# Fitting a minibinder to a bacterial redoxin domain

The target, a bacterial redoxin domain protein, offers a site where helices and loops place nonpolar side chains close to charged and polar ones. A binder must cover the oily surfaces without stripping water from polar groups and leaving them unpaired. The starting design is an 89-residue minibinder that approaches with four strands and their loops.

Target sequence: MAFRKQTPLPAPGTLAPGFRLAALDGGEVTLTELTEHGPVLLAFFKISCPVCQLTMPYLERLHRQGGLRVYGISQNDAEDTREFNRHFGVTFPTLLDSEDSGFPASNAYALSSVPTMFLVSADGTLERVIEGWNRIDMAALGDRAGMILFHAQDNVPAWKAG

Starting binder sequence: RRRRLWYKEAGDLRLMALPRKDGSVEVTVIFIDPSEGPFFSYSAMVVISSREEIERFMADLRERFRGSPGEPALRELEERIYEILGIEQ

A model of the two together, with the target as the first chain:
Amino acid sequence: MAFRKQTPLPAPGTLAPGFRLAALDGGEVTLTELTEHGPVLLAFFKISCPVCQLTMPYLERLHRQGGLRVYGISQNDAEDTREFNRHFGVTFPTLLDSEDSGFPASNAYALSSVPTMFLVSADGTLERVIEGWNRIDMAALGDRAGMILFHAQDNVPAWKAG
Amino acid sequence: RRRRLWYKEAGDLRLMALPRKDGSVEVTVIFIDPSEGPFFSYSAMVVISSREEIERFMADLRERFRGSPGEPALRELEERIYEILGIEQ
């Protein structure tokens, strides 16, 4: 019996797909430029996604602590993304992978949903792939950054699909 | 500078309305059930493009959130959806 096959997400241990994306603050950024400065967490999101909205405060905690560099990759245009970031207090740098550009990075990364996060090592290989919200994986990102991500009062779900 | 994104938090509801390029509106509704802590227990993201869809969607929301602290904000959401679609309420 044949099932319809879907392109799987890139697996840990494989080379992260490259990109060249506009930055929210202007200019263009490539994956190579990011990894030249060490490991980086890429967080694909769209502003209307409820699970993305859940995830943003915790990505911001990682960014503000500073032990792991975080880059958002928004599927919305610059103006909507900027307003979202302002409202949700997002300060991590954000790149644009919008419909007007044809979603080049989202397509190269074979995304079927957001949020989806990729931890890329300095050599350009994928260290971790996180689909949706997963408490254990988020805690592991905190450990990777040298922090305990969750506070005692955080009551977060074990898992939510994007 | 144009602000297309409408967003409102009211009690137990988070509401968002985003115009799409094709003239429709993308609407996000998040409800945080206090009994489950600060995480949301209901969410929907729908695309609305007609009066019939507005009426059906808003009736469902009003029924679902009857008596909740956020219920009054549904009027503002409905008004914004009509405004985005250019339909007189």

Nothing here is measured in a laboratory: both the structures and the effect of each change are computed. Every change is made in the binder, and each mutant is built from and compared with the running best.

## 1. Y7T

Binder Y7, on the first strand, rests against target H87 and F88. With threonine in its place, predicted affinity is far lower. No reliable bound arrangement emerges, probably because a short side chain cannot replace the contact between rings. The starting design remains the running best.

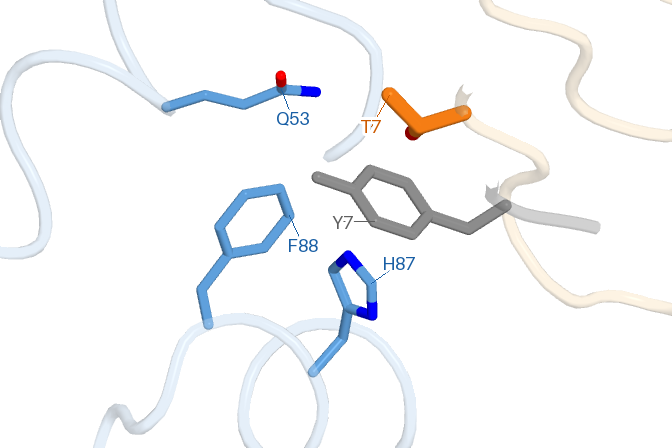
Y7T near target Q53, H87 and F88, with the old side chain gray, the new one orange and target residues blue. In every panel, a dashed line is a polar contact in that particular model; the text goes by what most predictions agree on, which may be fewer bonds.

## 2. F39Y

Binder F39, a loop residue touching target P157, becomes tyrosine. The modelled interaction gets much weaker, and the binder cannot be placed with confidence. The only addition is a hydroxyl, which may lose its water without finding a hydrogen-bond partner.

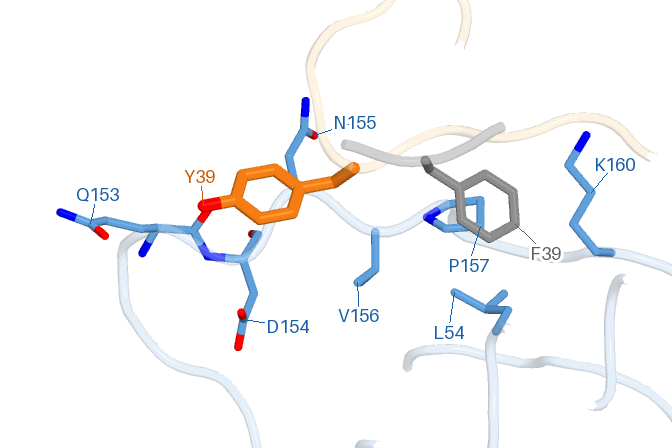
F39Y, laid onto the earlier pose, near target L54, N155, V156, P157 and K160.

## 3. L5M

Methionine replaces binder L5, a loop residue lying against target I47, E83 and F84. Computed binding goes up, and this mutant becomes the running best. M5 keeps those partners and adds target H87, while binder M45 gains contact with target P50. A longer, unbranched side chain probably follows the helix surface more easily.

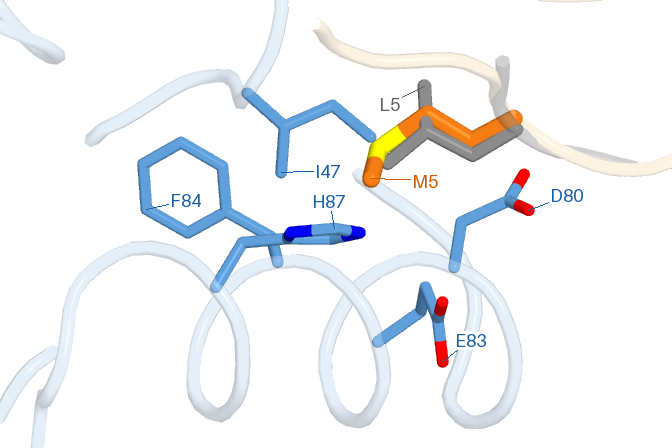
L5M beside target I47, D80, E83, F84 and H87.

## 4. M16S

On the second strand, binder M16 contacts target I47, S48 and F84. Changing it to serine is computed to be strongly unfavorable. The complex has no dependable pose, but a small polar group would plausibly leave the nonpolar surfaces of I47 and F84 poorly covered.

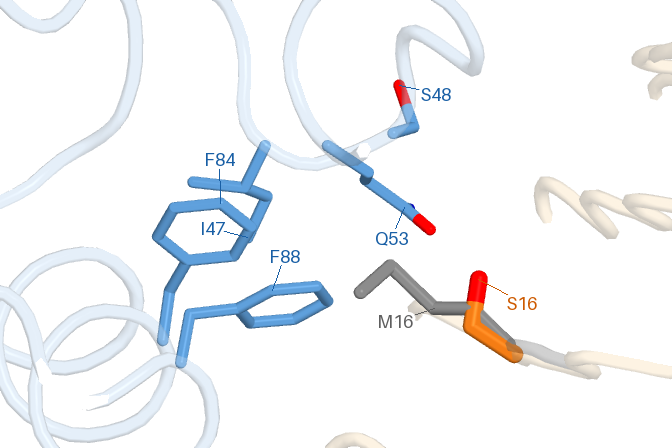
M16S, laid onto the earlier pose, near target I47, S48 and F84.

## 5. I30W

Binder I30, on the third strand, meets target P50 and Q53. Tryptophan here sends computed binding sharply down. W30 retains only P50, and binder F40 loses target L54. The rigid double ring seems too bulky for this spot and may disturb the packing nearby.

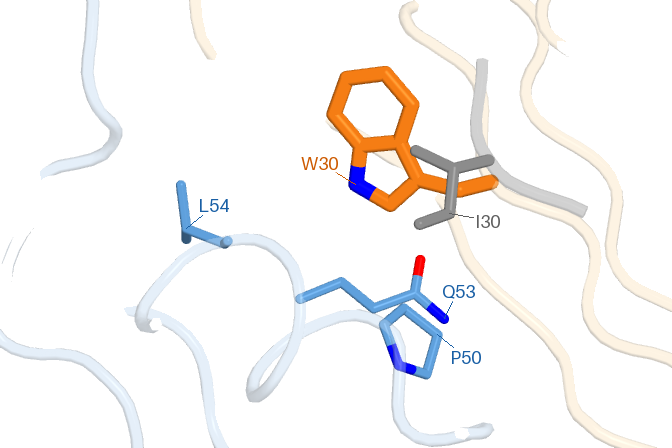
I30W with target P50, Q53 and L54.

## 6. E26G

Glycine replaces binder E26, a third-strand residue that forms a salt bridge with target K46 and both touches and hydrogen-bonds to target S48. Predicted affinity is lower. G26 makes no lasting target contact, and binder M16 also loses S48. The missing polar pairs are the likely cost, although glycine may loosen the strand too.

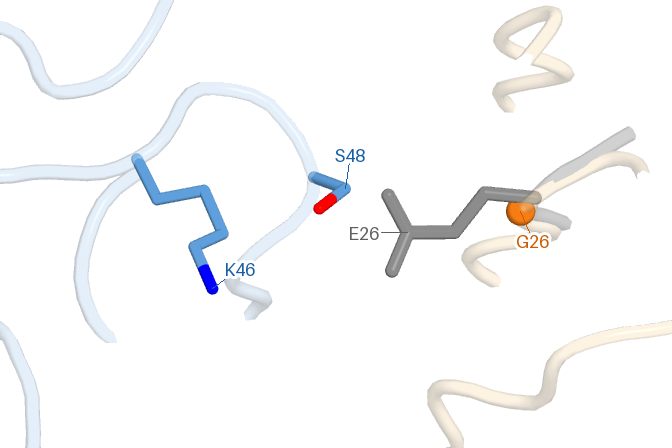
E26G next to target K46 and S48.

## 7. R14E

Binder R14, on the second strand, only grazes target L54. When glutamate reverses its charge, the modelled interaction gets far weaker. No trustworthy pose results, and the faint original contact does not explain so large an effect. Repulsion from the target's acidic residues is one possibility.

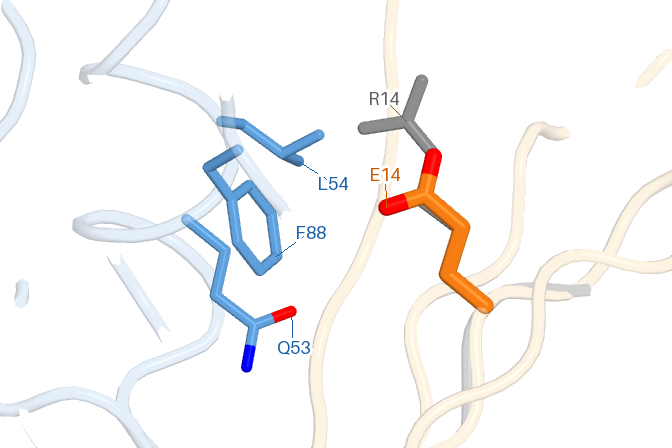
R14E, laid onto the earlier pose, near target Q53, L54 and F88.

## 8. M16R

Arginine takes the place of binder M16, against target I47, S48 and F84. Predicted affinity is much lower, and the binder's placement becomes uncertain. Together with the serine mutant, this suggests that length alone is insufficient and the side chain should be nonpolar, since burying an unpaired charge is costly.

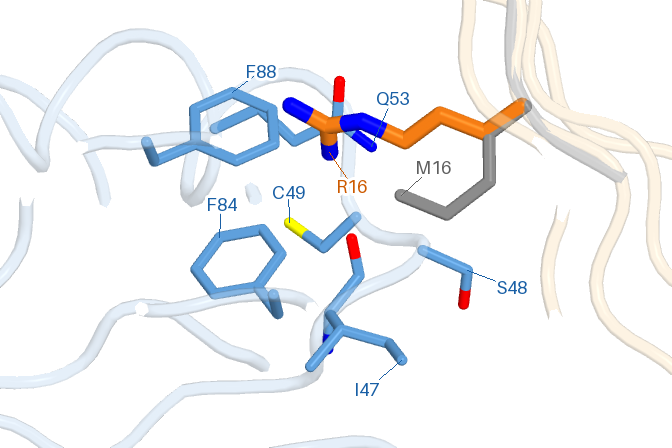
M16R, laid onto the earlier pose, near target I47, S48, C49 and F84.

## 9. F39W

Binder F39, touching target V156 and P157 in the running best, becomes tryptophan. The modelled interaction gets stronger, and the change is carried forward with L5M.

W39 reaches target L54, Y58, W133, P157 and K160, and binder P38 gains target P157. Elsewhere, binder R4 loses its salt bridge to target E79, and binder M16 and I30 lose target F84 and Q53, respectively. The broad indole appears to repay those losses by spanning a largely nonpolar pocket between helix and loops.

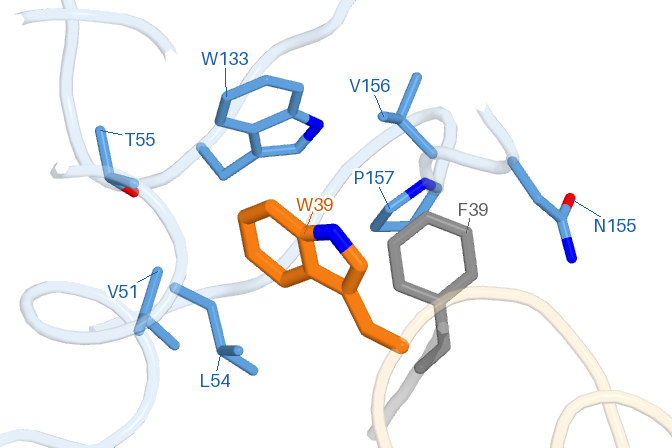
F39W among target V51, L54, W133, V156 and P157.

## 10. W39E

Glutamate replaces binder W39 amid target L54, Y58, W133, P157 and K160. Computed binding goes down steeply. E39 holds only P157, although binder I30 regains target Q53. A carboxylate is probably too small and too strongly hydrated for this pocket, and it forms no salt bridge with K160.

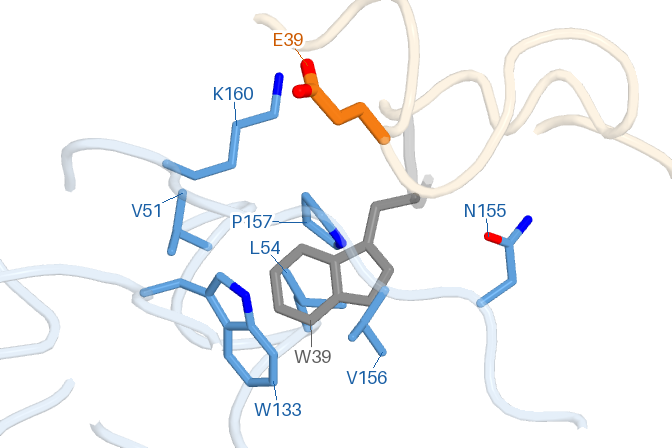
W39E with target L54, W133, P157 and K160.

## 11. W39M

The same binder tryptophan, stretching from target L54 and Y58 to W133, P157 and K160, becomes methionine. The change is computed to be unfavorable. M39 keeps most of these partners and adds target V156 but loses K160. Binder P38 parts from target N155, V156 and P157, while binder F40 picks up N155 and V156 and binder I30 regains target Q53. A flexible nonpolar chain can reach the pocket walls but may support the loop less well than a flat ring.

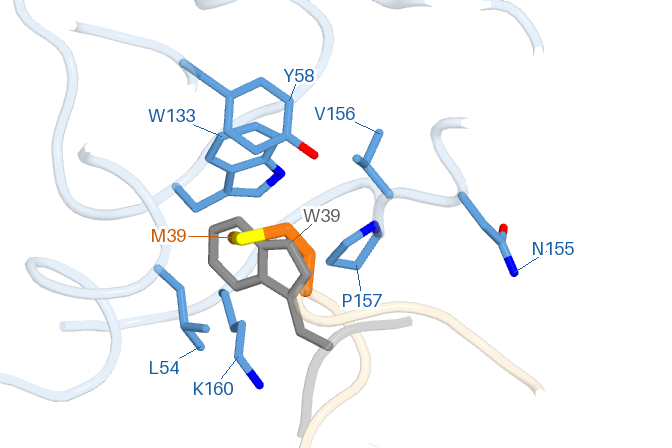
W39M among target L54, Y58, W133, V156, P157 and K160.

## 12. R2E

Binder R2, in the N-terminal loop, just brushes target E79. With glutamate there, predicted affinity is far lower. E2 has no persistent target contact, and other contacts shift. Binder R4 gains a salt bridge to target E79, and binder M5 trades target H87 for packing and a backbone hydrogen bond with target D80. Binder E26 loses its salt bridge to target K46 and its packing against target S48. Negative charge near an acidic helix may push the binder into a poorer position.

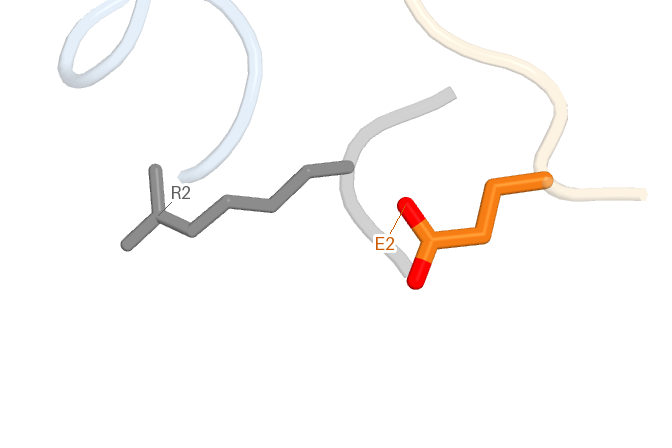
R2E, with the old binder laid onto the new pose and no target residue close enough to draw.

## 13. I30L

Binder I30, now touching only target P50, is changed to its isomer leucine. Predicted affinity is higher, so I30L joins L5M and F39W in the running best.

L30 contacts both P50 and target L54, probably because its branch lies one carbon farther from the backbone. Binder R4 regains its salt bridge to target E79, binder M5 exchanges target H87 for packing and a backbone hydrogen bond with target D80, and binder P38 loses target N155 and V156. The same R4 and M5 shifts accompany R2E, which makes the local fit the likelier explanation.

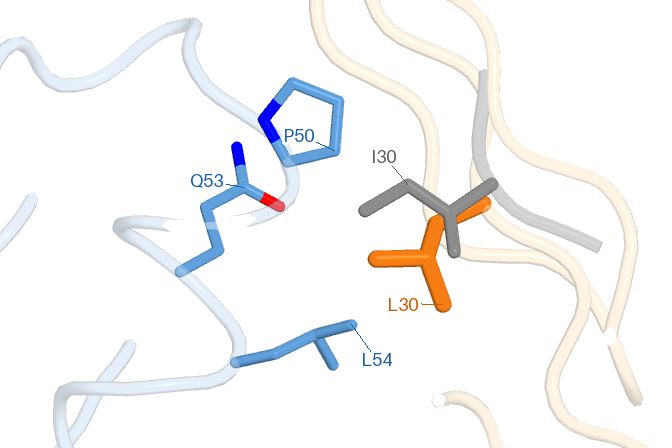
I30L beside target P50, Q53 and L54.

## 14. L30S

Serine replaces binder L30 against target P50 and L54. The modelled interaction gets much weaker. S30 scarcely reaches P50, while binder F40 settles onto target P50, V51 and L54. Binder M5, R14 and K21 lose packing with target D80, F88 and E99, respectively. With tryptophan apparently too large and serine too small and polar, the position seems to suit a medium aliphatic side chain.

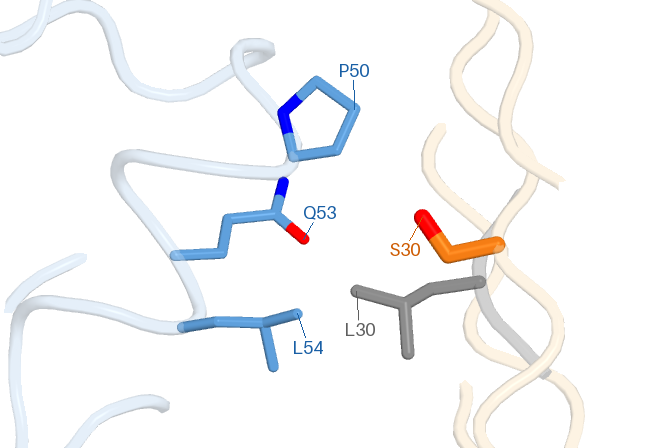
L30S with target P50, Q53 and L54.

## 15. S43Y

Binder S43, on the fourth strand, touches target P50. Changing it to tyrosine leaves computed binding about the same, and the running best keeps serine. Y43 covers target P50, V51 and L54, and binder L30 gains target Q53. However, binder W39 loses a backbone hydrogen bond to target K160, and binder M45 loses target K46. The gains and losses plausibly cancel.

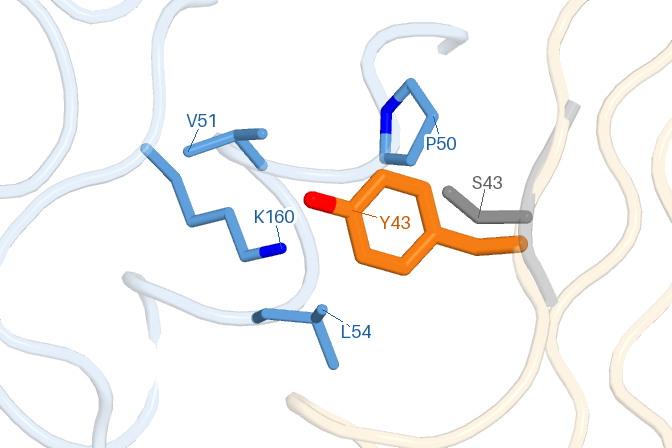
S43Y near target P50, V51, L54 and K160.

## 16. R14L

Binder R14, which now lies against target F88, becomes leucine. This is computed to be highly unfavorable. L14 makes only glancing contact with target L54. Binder M5 loses its hold on target D80 and binder K21 leaves target E99, though binder P38 gains target N155, V156 and P157. Since both an acidic and a neutral replacement fare badly, repulsion alone is an unlikely explanation, and arginine's reach or positive charge probably matters.

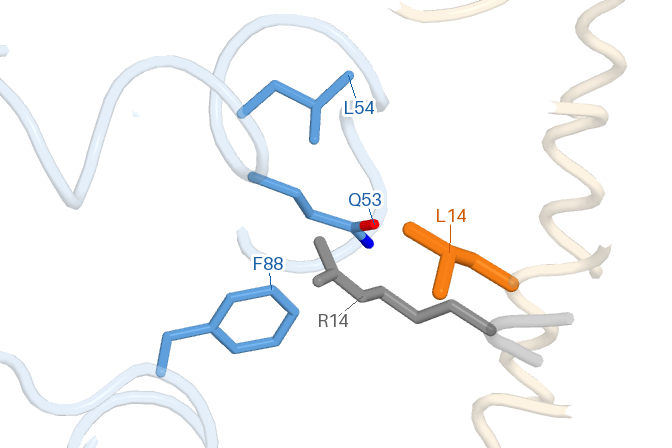
R14L near target Q53, L54 and F88.

## 17. W39F

Binder W39 now contacts target V51, L54, Y58, W133, V156, P157 and K160, with a backbone hydrogen bond to K160. On returning to phenylalanine, predicted affinity is far lower. F39 retains L54, W133, V156 and P157 but loses the rest, while binder L30 gains target Q53. The smaller ring apparently underfills the pocket.

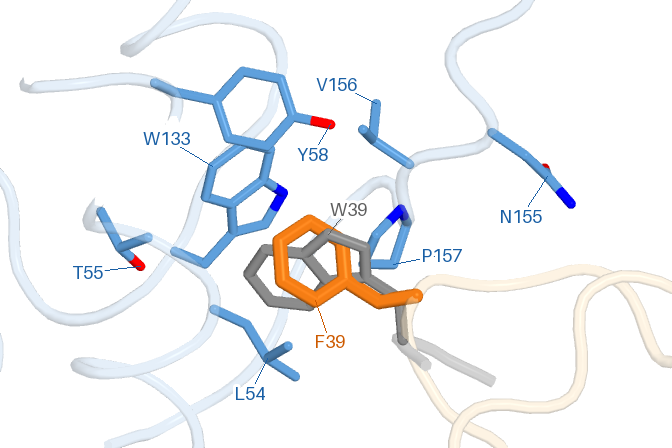
W39F among target L54, Y58, W133, V156 and P157.

## What the predictions favor

The best design overall is mutant 13, which carries L5M, F39W and I30L. Its predicted affinity is far higher than that of the starting design, and its interface is modelled with confidence.

Final binder sequence: RRRRMWYKEAGDLRLMALPRKDGSVEVTVLFIDPSEGPWFSYSAMVVISSREEIERFMADLRERFRGSPGEPALRELEERIYEILGIEQ

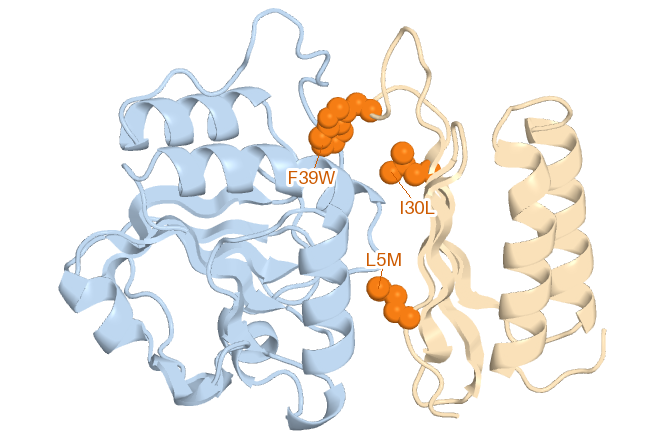
The final complex, with the target pale blue, the binder pale orange and the side chains changed by L5M, I30L and F39W as orange spheres.

The predictions favor nonpolar side chains matched in shape to each part of the site. Binder position 39 does best with tryptophan in the pocket around target L54, Y58, W133 and P157. Position 30 prefers leucine over target P50 and L54. Methionines at binder positions 5 and 16 suit the surface around target I47 and F84, and binder Y7 supplies a ring against target H87 and F88.

Around this packing, the predictions favor keeping binder E26 paired with target K46 and S48, and retaining binder R2 and R14 despite their sparse contacts. The changes to avoid are small polar residues at 7, 16 or 30, charge at 16 or 39, tyrosine at 39 and a bulky ring at 30. Extra coverage, as at binder position 43, may bring no predicted gain when it costs contacts elsewhere.